# Designing a helical minibinder for a DUF985 protein

The target is a DUF985 domain-containing protein from Gammaproteobacteria, or possibly one domain of it: MKHYQHWIDHLQLTPHPEGGYYRRIYESKHPIQTDNGKRHSATAIQFLLTSGDFSAWHRIKSDELWFYQQGCPLVIRSINSAGELSETYLGAEHELTACVSANTWFCSEPITAKPSDYSLVSCMVTPGFDFADFEMGKKEQLAAHYPKHTALINRLCRD

The starting design is a 65-residue minibinder: VSRFSNSSESLRDLFRMLERMYRRNRAELDELEAEGRGGSARARNIRRVMEELLERMRKLRRKMQ

Computed backbone of the complex, before any changes:
């Protein structure tokens, strides 16, 4: 397995506010109207999570498809409207795709053994991603709403 | 009036997020420069991304006034 710096350089990835590194690789030229303004009909990124890092708890107003590409397995954790936690494992010997529905709180982290390990995925968002739709979880507020998951929330938020 | 207050908080959250992205890119660029890679393709791309972030923050700050 190549060191994650190879992929950061090769794919020209930059830091993402939720964690990890990304680059937008696709923007549909077909706009659609949403309740929150015009968006591309779809956008896609390449996304890399390194050993010890995570995609913090967040939500968006669009569906997000995750496609495993390479590296160590990655777990996606989501909390539904009833407060129930779900876990999906992406990897060469796990699920190859997953969908997180709009307005669902979720986070992810790679399952790594060595400091050089990483998970590389592609993510597609429809309607297309805009930071105006993006909400990072805040420890106190999110844990108050989902107290059963307080430990996990506290570990995987960035505030 | 209360909806306007909520909109202002959302805009401030977005601005802080863009600021964090800028700082992370700045830190990455500083590391590349310390390694003698300040002229690399990666360093040039990071500078371009940082400029885009600054422009978005300037536009957003105007909306917050």
């Amino acid at each position: 397995m190549k060191h994650y710096q190879h992929w950061i350089d090769h794919l020209q990835l930059t830091p993402h506010p939720e964690g990890g590194y990304y680059r937008r690789i696709y923007e549909s030229k077909h706009p659609i109207q949403t309740d929150n303004g015009k968006r591309h009909s779809a956008t896609a990124i390449q996304f890399l999570l390194t050993s010890g890092d995570f995609s913090a708890w967040h939500r968006i107003k669009s569906d997000e498809l995750w496609f495993y590409q390479q590296g160590c397995p990655l777990v996606i954790r989501s909390i539904n409207s009833a407060g129930e936690l779900s876990e999906t494992y992406l990897g060469a010997e796990h699920e190859l795709t997953a969908c997180v529905s709009a307005n669902t709180w979720f986070c992810s982290e790679p399952i790594t053994a060595k400091p050089s390990d990483y998970s590389l995925v592609s993510c597609m968002v429809t309607p297309g991603f805009d930071f105006a739709d993006f909400e990072m979880g805040k420890k106190e507020q999110l844990a108050a709403h989902y107290p059963k998951h307080t430990a996990l929330i506290n570990r995987l938020c960035r505030d | 009036v209360s909806r306007f207050s909520n909109s202002s908080e959302s805009l401030r959250d977005l601005f802080r997020m863009l600021e964090r992205m800028y700082r992370r890119n700045r830190a990455e660029l500083d590391e590349l420069e310390a390694e003698g890679r300040g002229g690399s393709a990666r360093a040039r791309n990071i500078r371009r991304v940082m400029e885009e972030l600054l422009e978005r923050m300037r536009k957003l700050r105007r909306k917050m006034q």

The target site spans an N-terminal helix (Gln5, Ile8, Asp9), strand residues including Thr14, Pro15 and Tyr21, and the nearby loop residues Gln12 and Pro17. It also takes in the stretch from Asp130 to Lys138, along with Lys61 and Arg158.

All structures and binding effects here are predicted by computation, and none has been measured in a laboratory. Every substitution is in the binder, and each design is made from, and compared with, the running best. At first that is the starting design, which cannot be placed on the target with confidence.

## The two binder helices

What is the effect of N45Q, in helix 2, on binding to the target?

Prediction: Negative. Glutamine keeps the amide of binder Asn45 and extends it by one carbon. Neither version has a reliable placement on the target, so contacts cannot explain the decline. The starting design remains the running best.

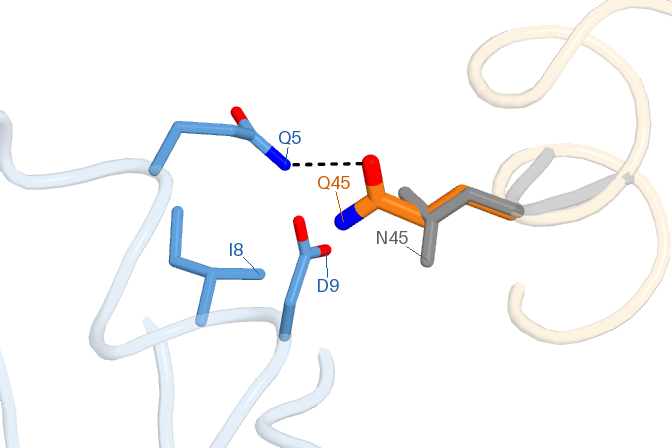
N45Q near target Gln5, Ile8 and Asp9, with the old binder laid onto the new pose, the old side chain in gray, the new one in orange and target residues in blue. Each close-up shows one of several predicted models, with close polar atoms joined by dashes; a bond that most other predictions lack is treated as absent in the text.

Is N25W, in helix 1, affinity-enhancing, affinity-reducing or affinity-neutral?

Prediction: Affinity-reducing. A bulky aromatic ring replaces the small amide of binder Asn25. The binding mode is uncertain both before and after, which leaves no particular contact to blame. Asn25 stays.

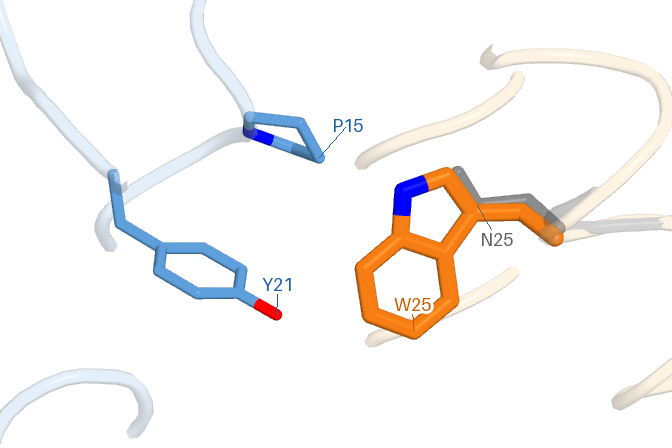
N25W near target Pro15 and Tyr21, with the old binder laid onto the new pose.

## Helix 1 and the target's prolines and phenylalanines

Is binding better after R24L, in helix 1, or not?

Prediction: Better, yes, by a large margin. With Arg24 the binder has no dependable placement, whereas with Leu24 it settles on the target, the leucine resting against target Pro15. A proline ring offers a nonpolar surface, which plausibly suits a compact hydrocarbon better than a long, charged side chain. This design becomes the running best.

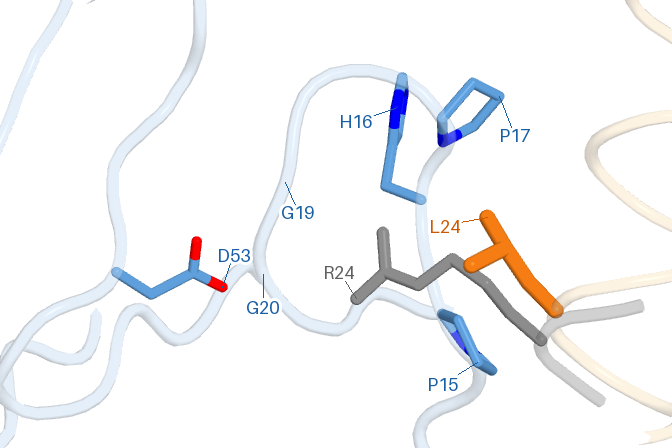
R24L among target Pro15, His16, Pro17, Gly19, Gly20 and Asp53.

Does M17V, in helix 1, cost anything in binding to the target?

Prediction: No, it gains binding. Binder Met17 lies against target Pro17, Phe131 and Phe134, and Val17 keeps those same nonpolar partners, so the contacts alone do not explain the gain. The shorter, stiffer valine may fit more snugly or give up less freedom on binding. M17V is carried forward.

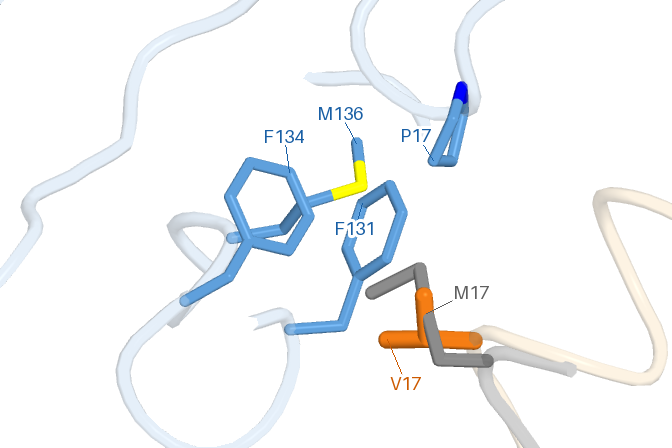
M17V beside target Pro17, Phe131, Phe134 and Met136.

Does R20E, in helix 1, strengthen or weaken the complex?

Prediction: It weakens it. Binder Arg20 leans on target Pro17 and hydrogen-bonds to its backbone, and it also touches target Arg158 despite their shared positive charge. Glu20 removes that repulsion but finds no lasting partner. Farther along the helix, binder Glu28 loses both its hydrogen bond and its packing with target Tyr21.

Glutamate is shorter and, when charged, cannot donate a hydrogen bond to a backbone carbonyl. Losing that anchor probably outweighs the better charge match. Arg20 is retained.

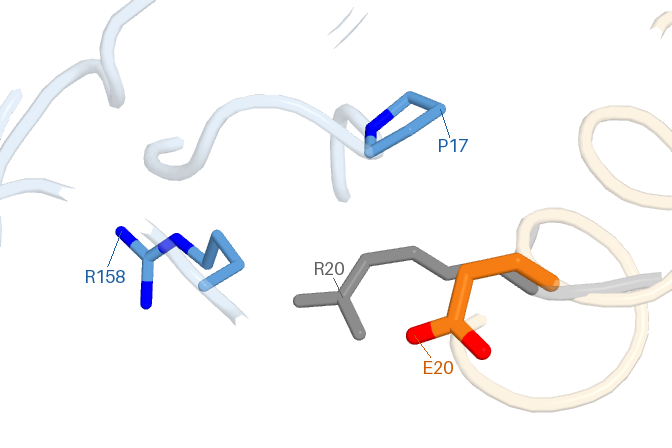
R20E beside target Pro17 and Arg158.

## The margins of the interface

What effect does F4M, near the start of helix 1, have on binding?

Prediction: Neutral. Binder Phe4 rests against target Lys61, while the more flexible Met4 holds no consistent contact. Since losing it makes little difference, this peripheral contact seems to contribute little. The running best keeps Phe4.

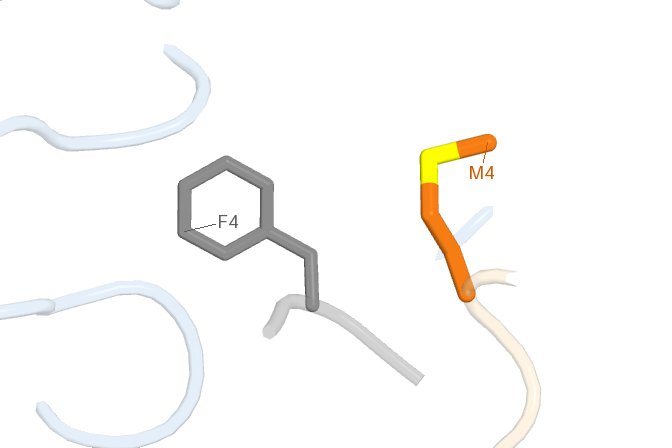
F4M, with the old binder laid onto the new pose and no target residue close enough to be drawn.

How would you categorise D13R, in helix 1: affinity-enhancing, affinity-reducing or affinity-neutral?

Prediction: Affinity-enhancing. Binder Asp13 only grazes target Lys138, whereas Arg13 lies against target Glu135. Arginine's length and positive charge probably suit this acidic neighbour, although the modelled contact is packing, with no defined salt bridge. D13R joins the running best.

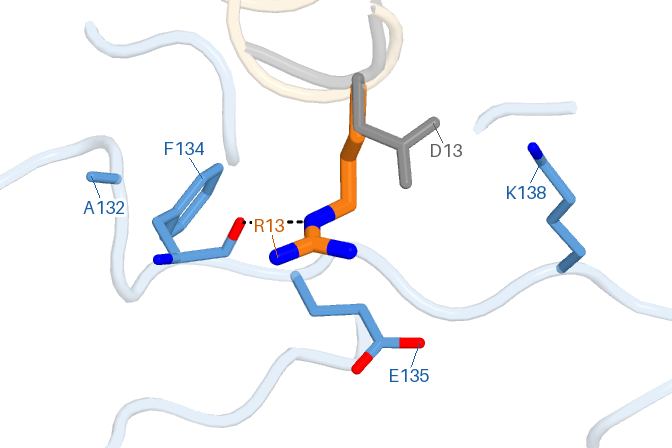
D13R near target Ala132, Phe134, Glu135 and Lys138.

Is binding better after A41P, in helix 2, or not?

Prediction: Not better; it is essentially unchanged. Binder Ala41 and Pro41 both just brush target Gln12, though the neighbouring binder Arg42 loses its packing against target Ile8. Proline often disrupts helices, but it may be tolerated here because it falls near the beginning of one. Ala41 stays.

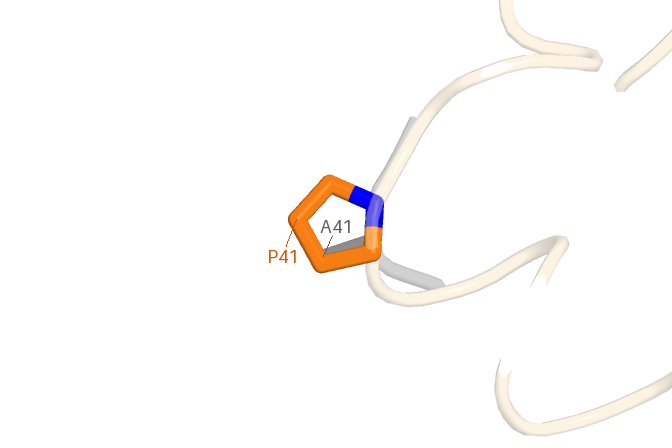
A41P, with no target residue close enough to be drawn.

## The face of helix 1

Does N25S, in helix 1, cost anything in binding?

Prediction: Yes, a great deal of binding is lost. Binder Asn25 touches target Thr14 and Pro15 only lightly, and the shorter Ser25 keeps hold of neither. Binder Glu28 also loses its hydrogen bond and packing with target Tyr21, and binder Arg42 comes away from target Ile8, although binder Arg20 gains contact with target Arg158.

These scattered changes suggest that Asn25 helps set how the helices sit on the target, a larger role than its faint contacts imply. It is retained.

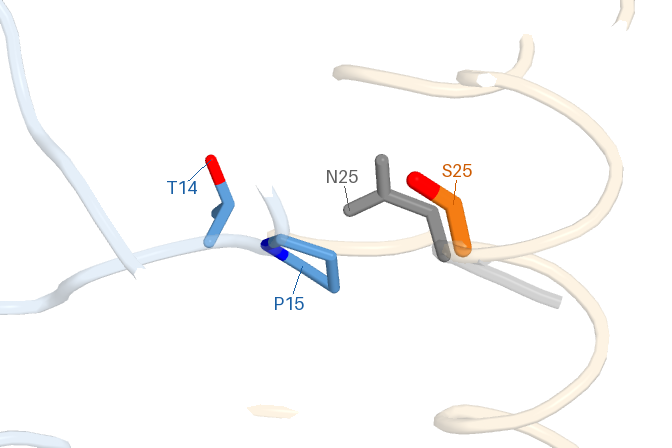
N25S beside target Thr14 and Pro15.

Does L14F/R20W/M21V/N25L, all in helix 1, strengthen or weaken the complex?

Prediction: It weakens it greatly, and the binder can no longer be placed with confidence. In the running best, binder Leu14 sits against target Phe131 and Ala132, and binder Met21 against target Pro17 and Phe131. Binder Arg20 bonds to the backbone of target Pro17, while binder Asn25 skims target Thr14 and Pro15.

The new face is more hydrophobic but very differently shaped, with bulky rings at 14 and 20 and a shorter side chain at 21. A poor fit is plausible, but no single substitution can be blamed, and none is kept.

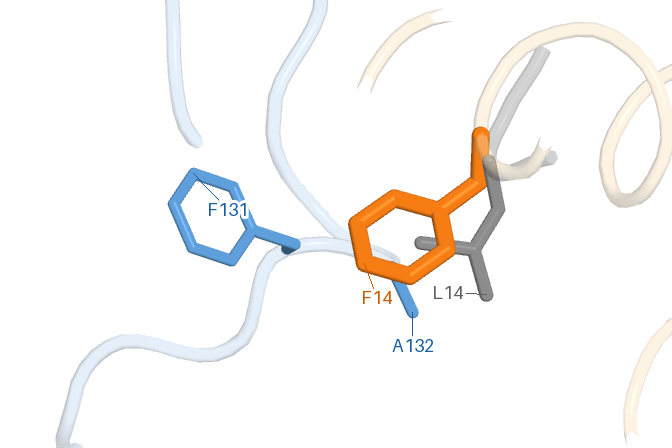
L14F beside target Phe131 and Ala132, with the variant laid onto the earlier design's pose.

What is the effect of R13E, in helix 1, on binding?

Prediction: Negative. Binder Arg13 lies against target Glu135, but Glu13 gives that up and merely brushes target Lys138, as aspartate did. Binder Arg42 also loses contact with target Ile8. Both acidic residues fare worse than arginine here, suggesting that position 13 gains more from complementing Glu135 than from approaching Lys138. Arg13 stays.

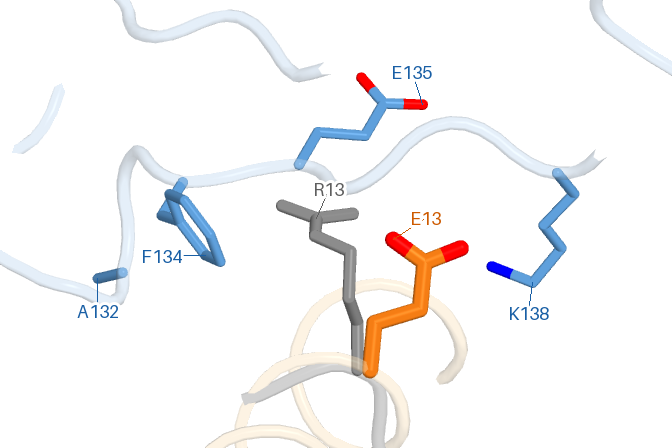
R13E near target Ala132, Phe134, Glu135 and Lys138.

## Contacts along both helices

Is S10E/E31R/R42L/N45Q, spread over both helices, affinity-enhancing, affinity-reducing or affinity-neutral?

Prediction: Affinity-enhancing. In helix 1, binder Ser10 and Glu31 have no stable partners, while Glu10 lightly touches target Lys61 and Arg31 lightly touches target Gln5. In helix 2, binder Arg42 rests on target Ile8 and hydrogen-bonds to the backbone of target Leu13. Leu42 gives up that bond but nestles against target Ile8 and Gln12.

Binder Asn45 only grazes target Gln12 and Thr14, whereas the longer Gln45 sits firmly against Gln12. Elsewhere, binder Arg56 gains a salt bridge with target Asp130. Closer packing by helix 2 may help, but the credit belongs to the group, especially as N45Q alone was unfavourable in the starting design. All four substitutions are carried forward.

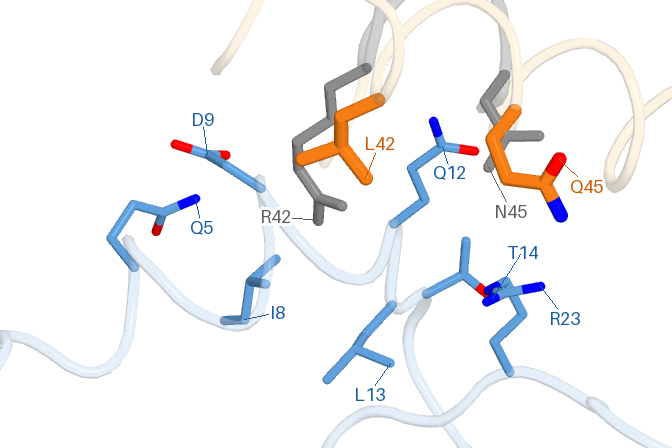
R42L and N45Q near target Gln5, Ile8, Asp9, Gln12, Leu13, Thr14 and Arg23.

Is binding better after E51A, in helix 2, or not?

Prediction: No better and no worse. Neither binder Glu51 nor Ala51 engages the target consistently, so removing the charge appears to matter little to the interface. The running best keeps Glu51.

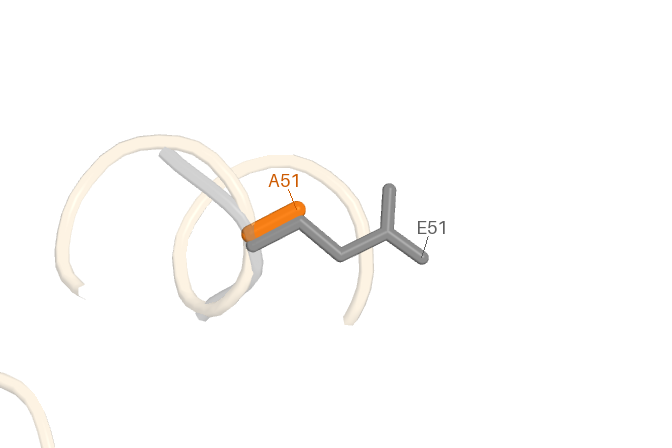
E51A, with no target residue close enough to be drawn.

Does E10M/L14I/R20Q/V49Q, across both helices, cost anything in binding?

Prediction: Yes, binding is lost. Binder position 10 swaps a faint contact with target Lys61 for one with target Ala132. Binder Ile14 keeps leucine's partners, target Phe131 and Ala132. Binder Gln20 preserves the packing and backbone hydrogen bond at target Pro17 without placing a like charge near target Arg158. In helix 2, binder Val49 only skims target Thr14, while Gln49 presses against it and forms a hydrogen bond.

Locally this looks harmless or helpful, but binder Arg13 loses target Glu135, and binder Arg56 loses its salt bridge to target Asp130. Those losses may outweigh the gains, even though binder Arg16 no longer sits close to the like charge of target Lys138. The responsible substitution cannot be singled out, and the set is dropped.

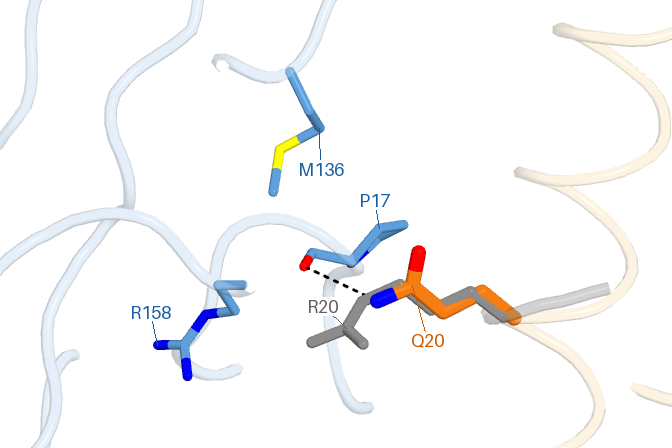
R20Q near target Pro17, Met136 and Arg158.

## Around target Thr14 and Pro15

Does N25W, now made in helix 1 of the current running best, strengthen or weaken the complex?

Prediction: It weakens it severely. Binder Asn25 sits lightly against target Thr14 and Pro15, but with Trp25 the binder has no trustworthy placement. The large ring may not fit in this arrangement, though there are no dependable new contacts to confirm that. Asn25 stays.

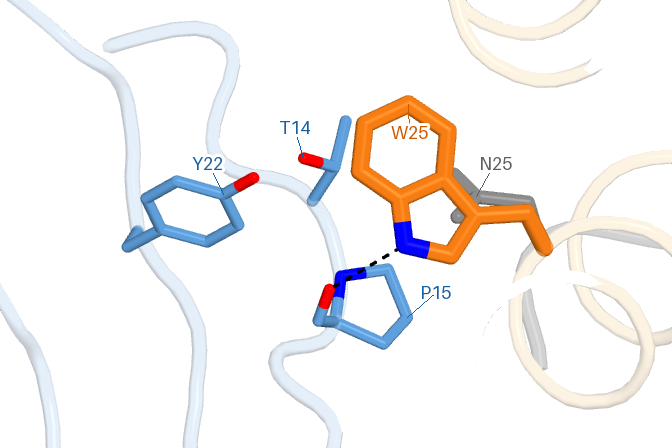
N25W near target Thr14, Pro15 and Tyr22.

What effect does I46V, in helix 2, have on binding?

Prediction: Neutral. Binder Ile46 and Val46 are both branched and nonpolar, and each makes only glancing contact with target Thr14. The extra carbon of isoleucine seems to add little. The running best is unchanged.

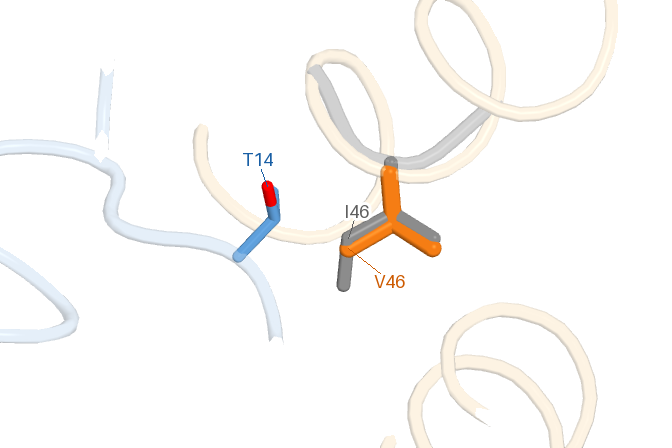
I46V beside target Thr14.

How would you categorise N25L, in helix 1: affinity-enhancing, affinity-reducing or affinity-neutral?

Prediction: Affinity-reducing. Where binder Asn25 brushes target Thr14 and Pro15, Leu25 packs firmly against Thr14. Binder Leu18, Arg20 and Met21 also gain contacts with target Phe131, Arg158 and Tyr22, respectively, while binder Leu42 loses target Ile8.

The added packing does not translate into better predicted binding, and the contacts do not fully explain why. Serine is smaller, tryptophan is larger and leucine is similar in size but nonpolar, yet all fare worse. Asparagine's combination of size and polarity may be what suits this spot, and it is retained.

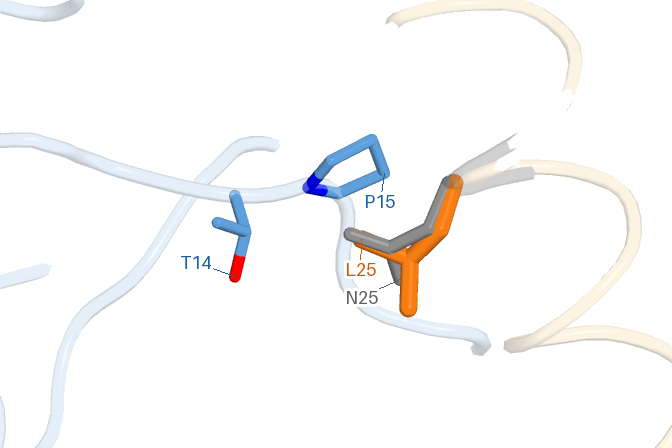
N25L beside target Thr14 and Pro15.

## What this target wants from a binder

The best design overall carries S10E/D13R/M17V/R24L/E31R/R42L/N45Q: VSRFSNSSEELRRLFRVLERMYRLNRAELDRLEAEGRGGSALARQIRRVMEELLERMRKLRRKMQ

It is predicted to bind far better than the starting design, and its interface is modelled with confidence.

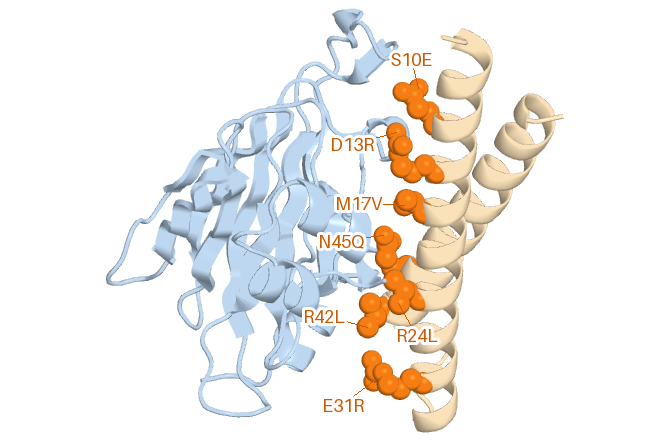
The whole final complex, with the target in pale blue, the binder in pale orange and the side chains that differ from the start as orange spheres.

The predictions favour a nonpolar stripe along binder helix 1. Leu14, Val17 and Met21 cover the patch formed by target Pro17, Phe131, Ala132 and Phe134, with compact valine preferred to methionine at 17. Binder Leu24, the single substitution with the largest predicted gain, extends the stripe onto target Pro15.

Polar side chains border the stripe. The predictions favour a long, positive residue at binder position 13 for target Glu135, a hydrogen-bond donor such as arginine at 20 for the backbone of target Pro17, and asparagine at 25. Binder Glu28 hydrogen-bonds to target Tyr21, although it was never varied.

Beyond helix 1, binder Leu42 and Gln45 supply packing around target Ile8 and Gln12, while binder Arg37 and Arg56 form salt bridges with target Asp9 and Asp130. None of these has its contribution isolated in the final binding mode. Binder positions 4, 41, 46 and 51 tolerate the substitutions tried.

The predictions argue against acidic residues at binder positions 13 and 20, arginine at 24, and serine, leucine or tryptophan at 25. They also caution against adding hydrophobic bulk or removing a like charge for its own sake, since a local gain can come with losses elsewhere in the interface.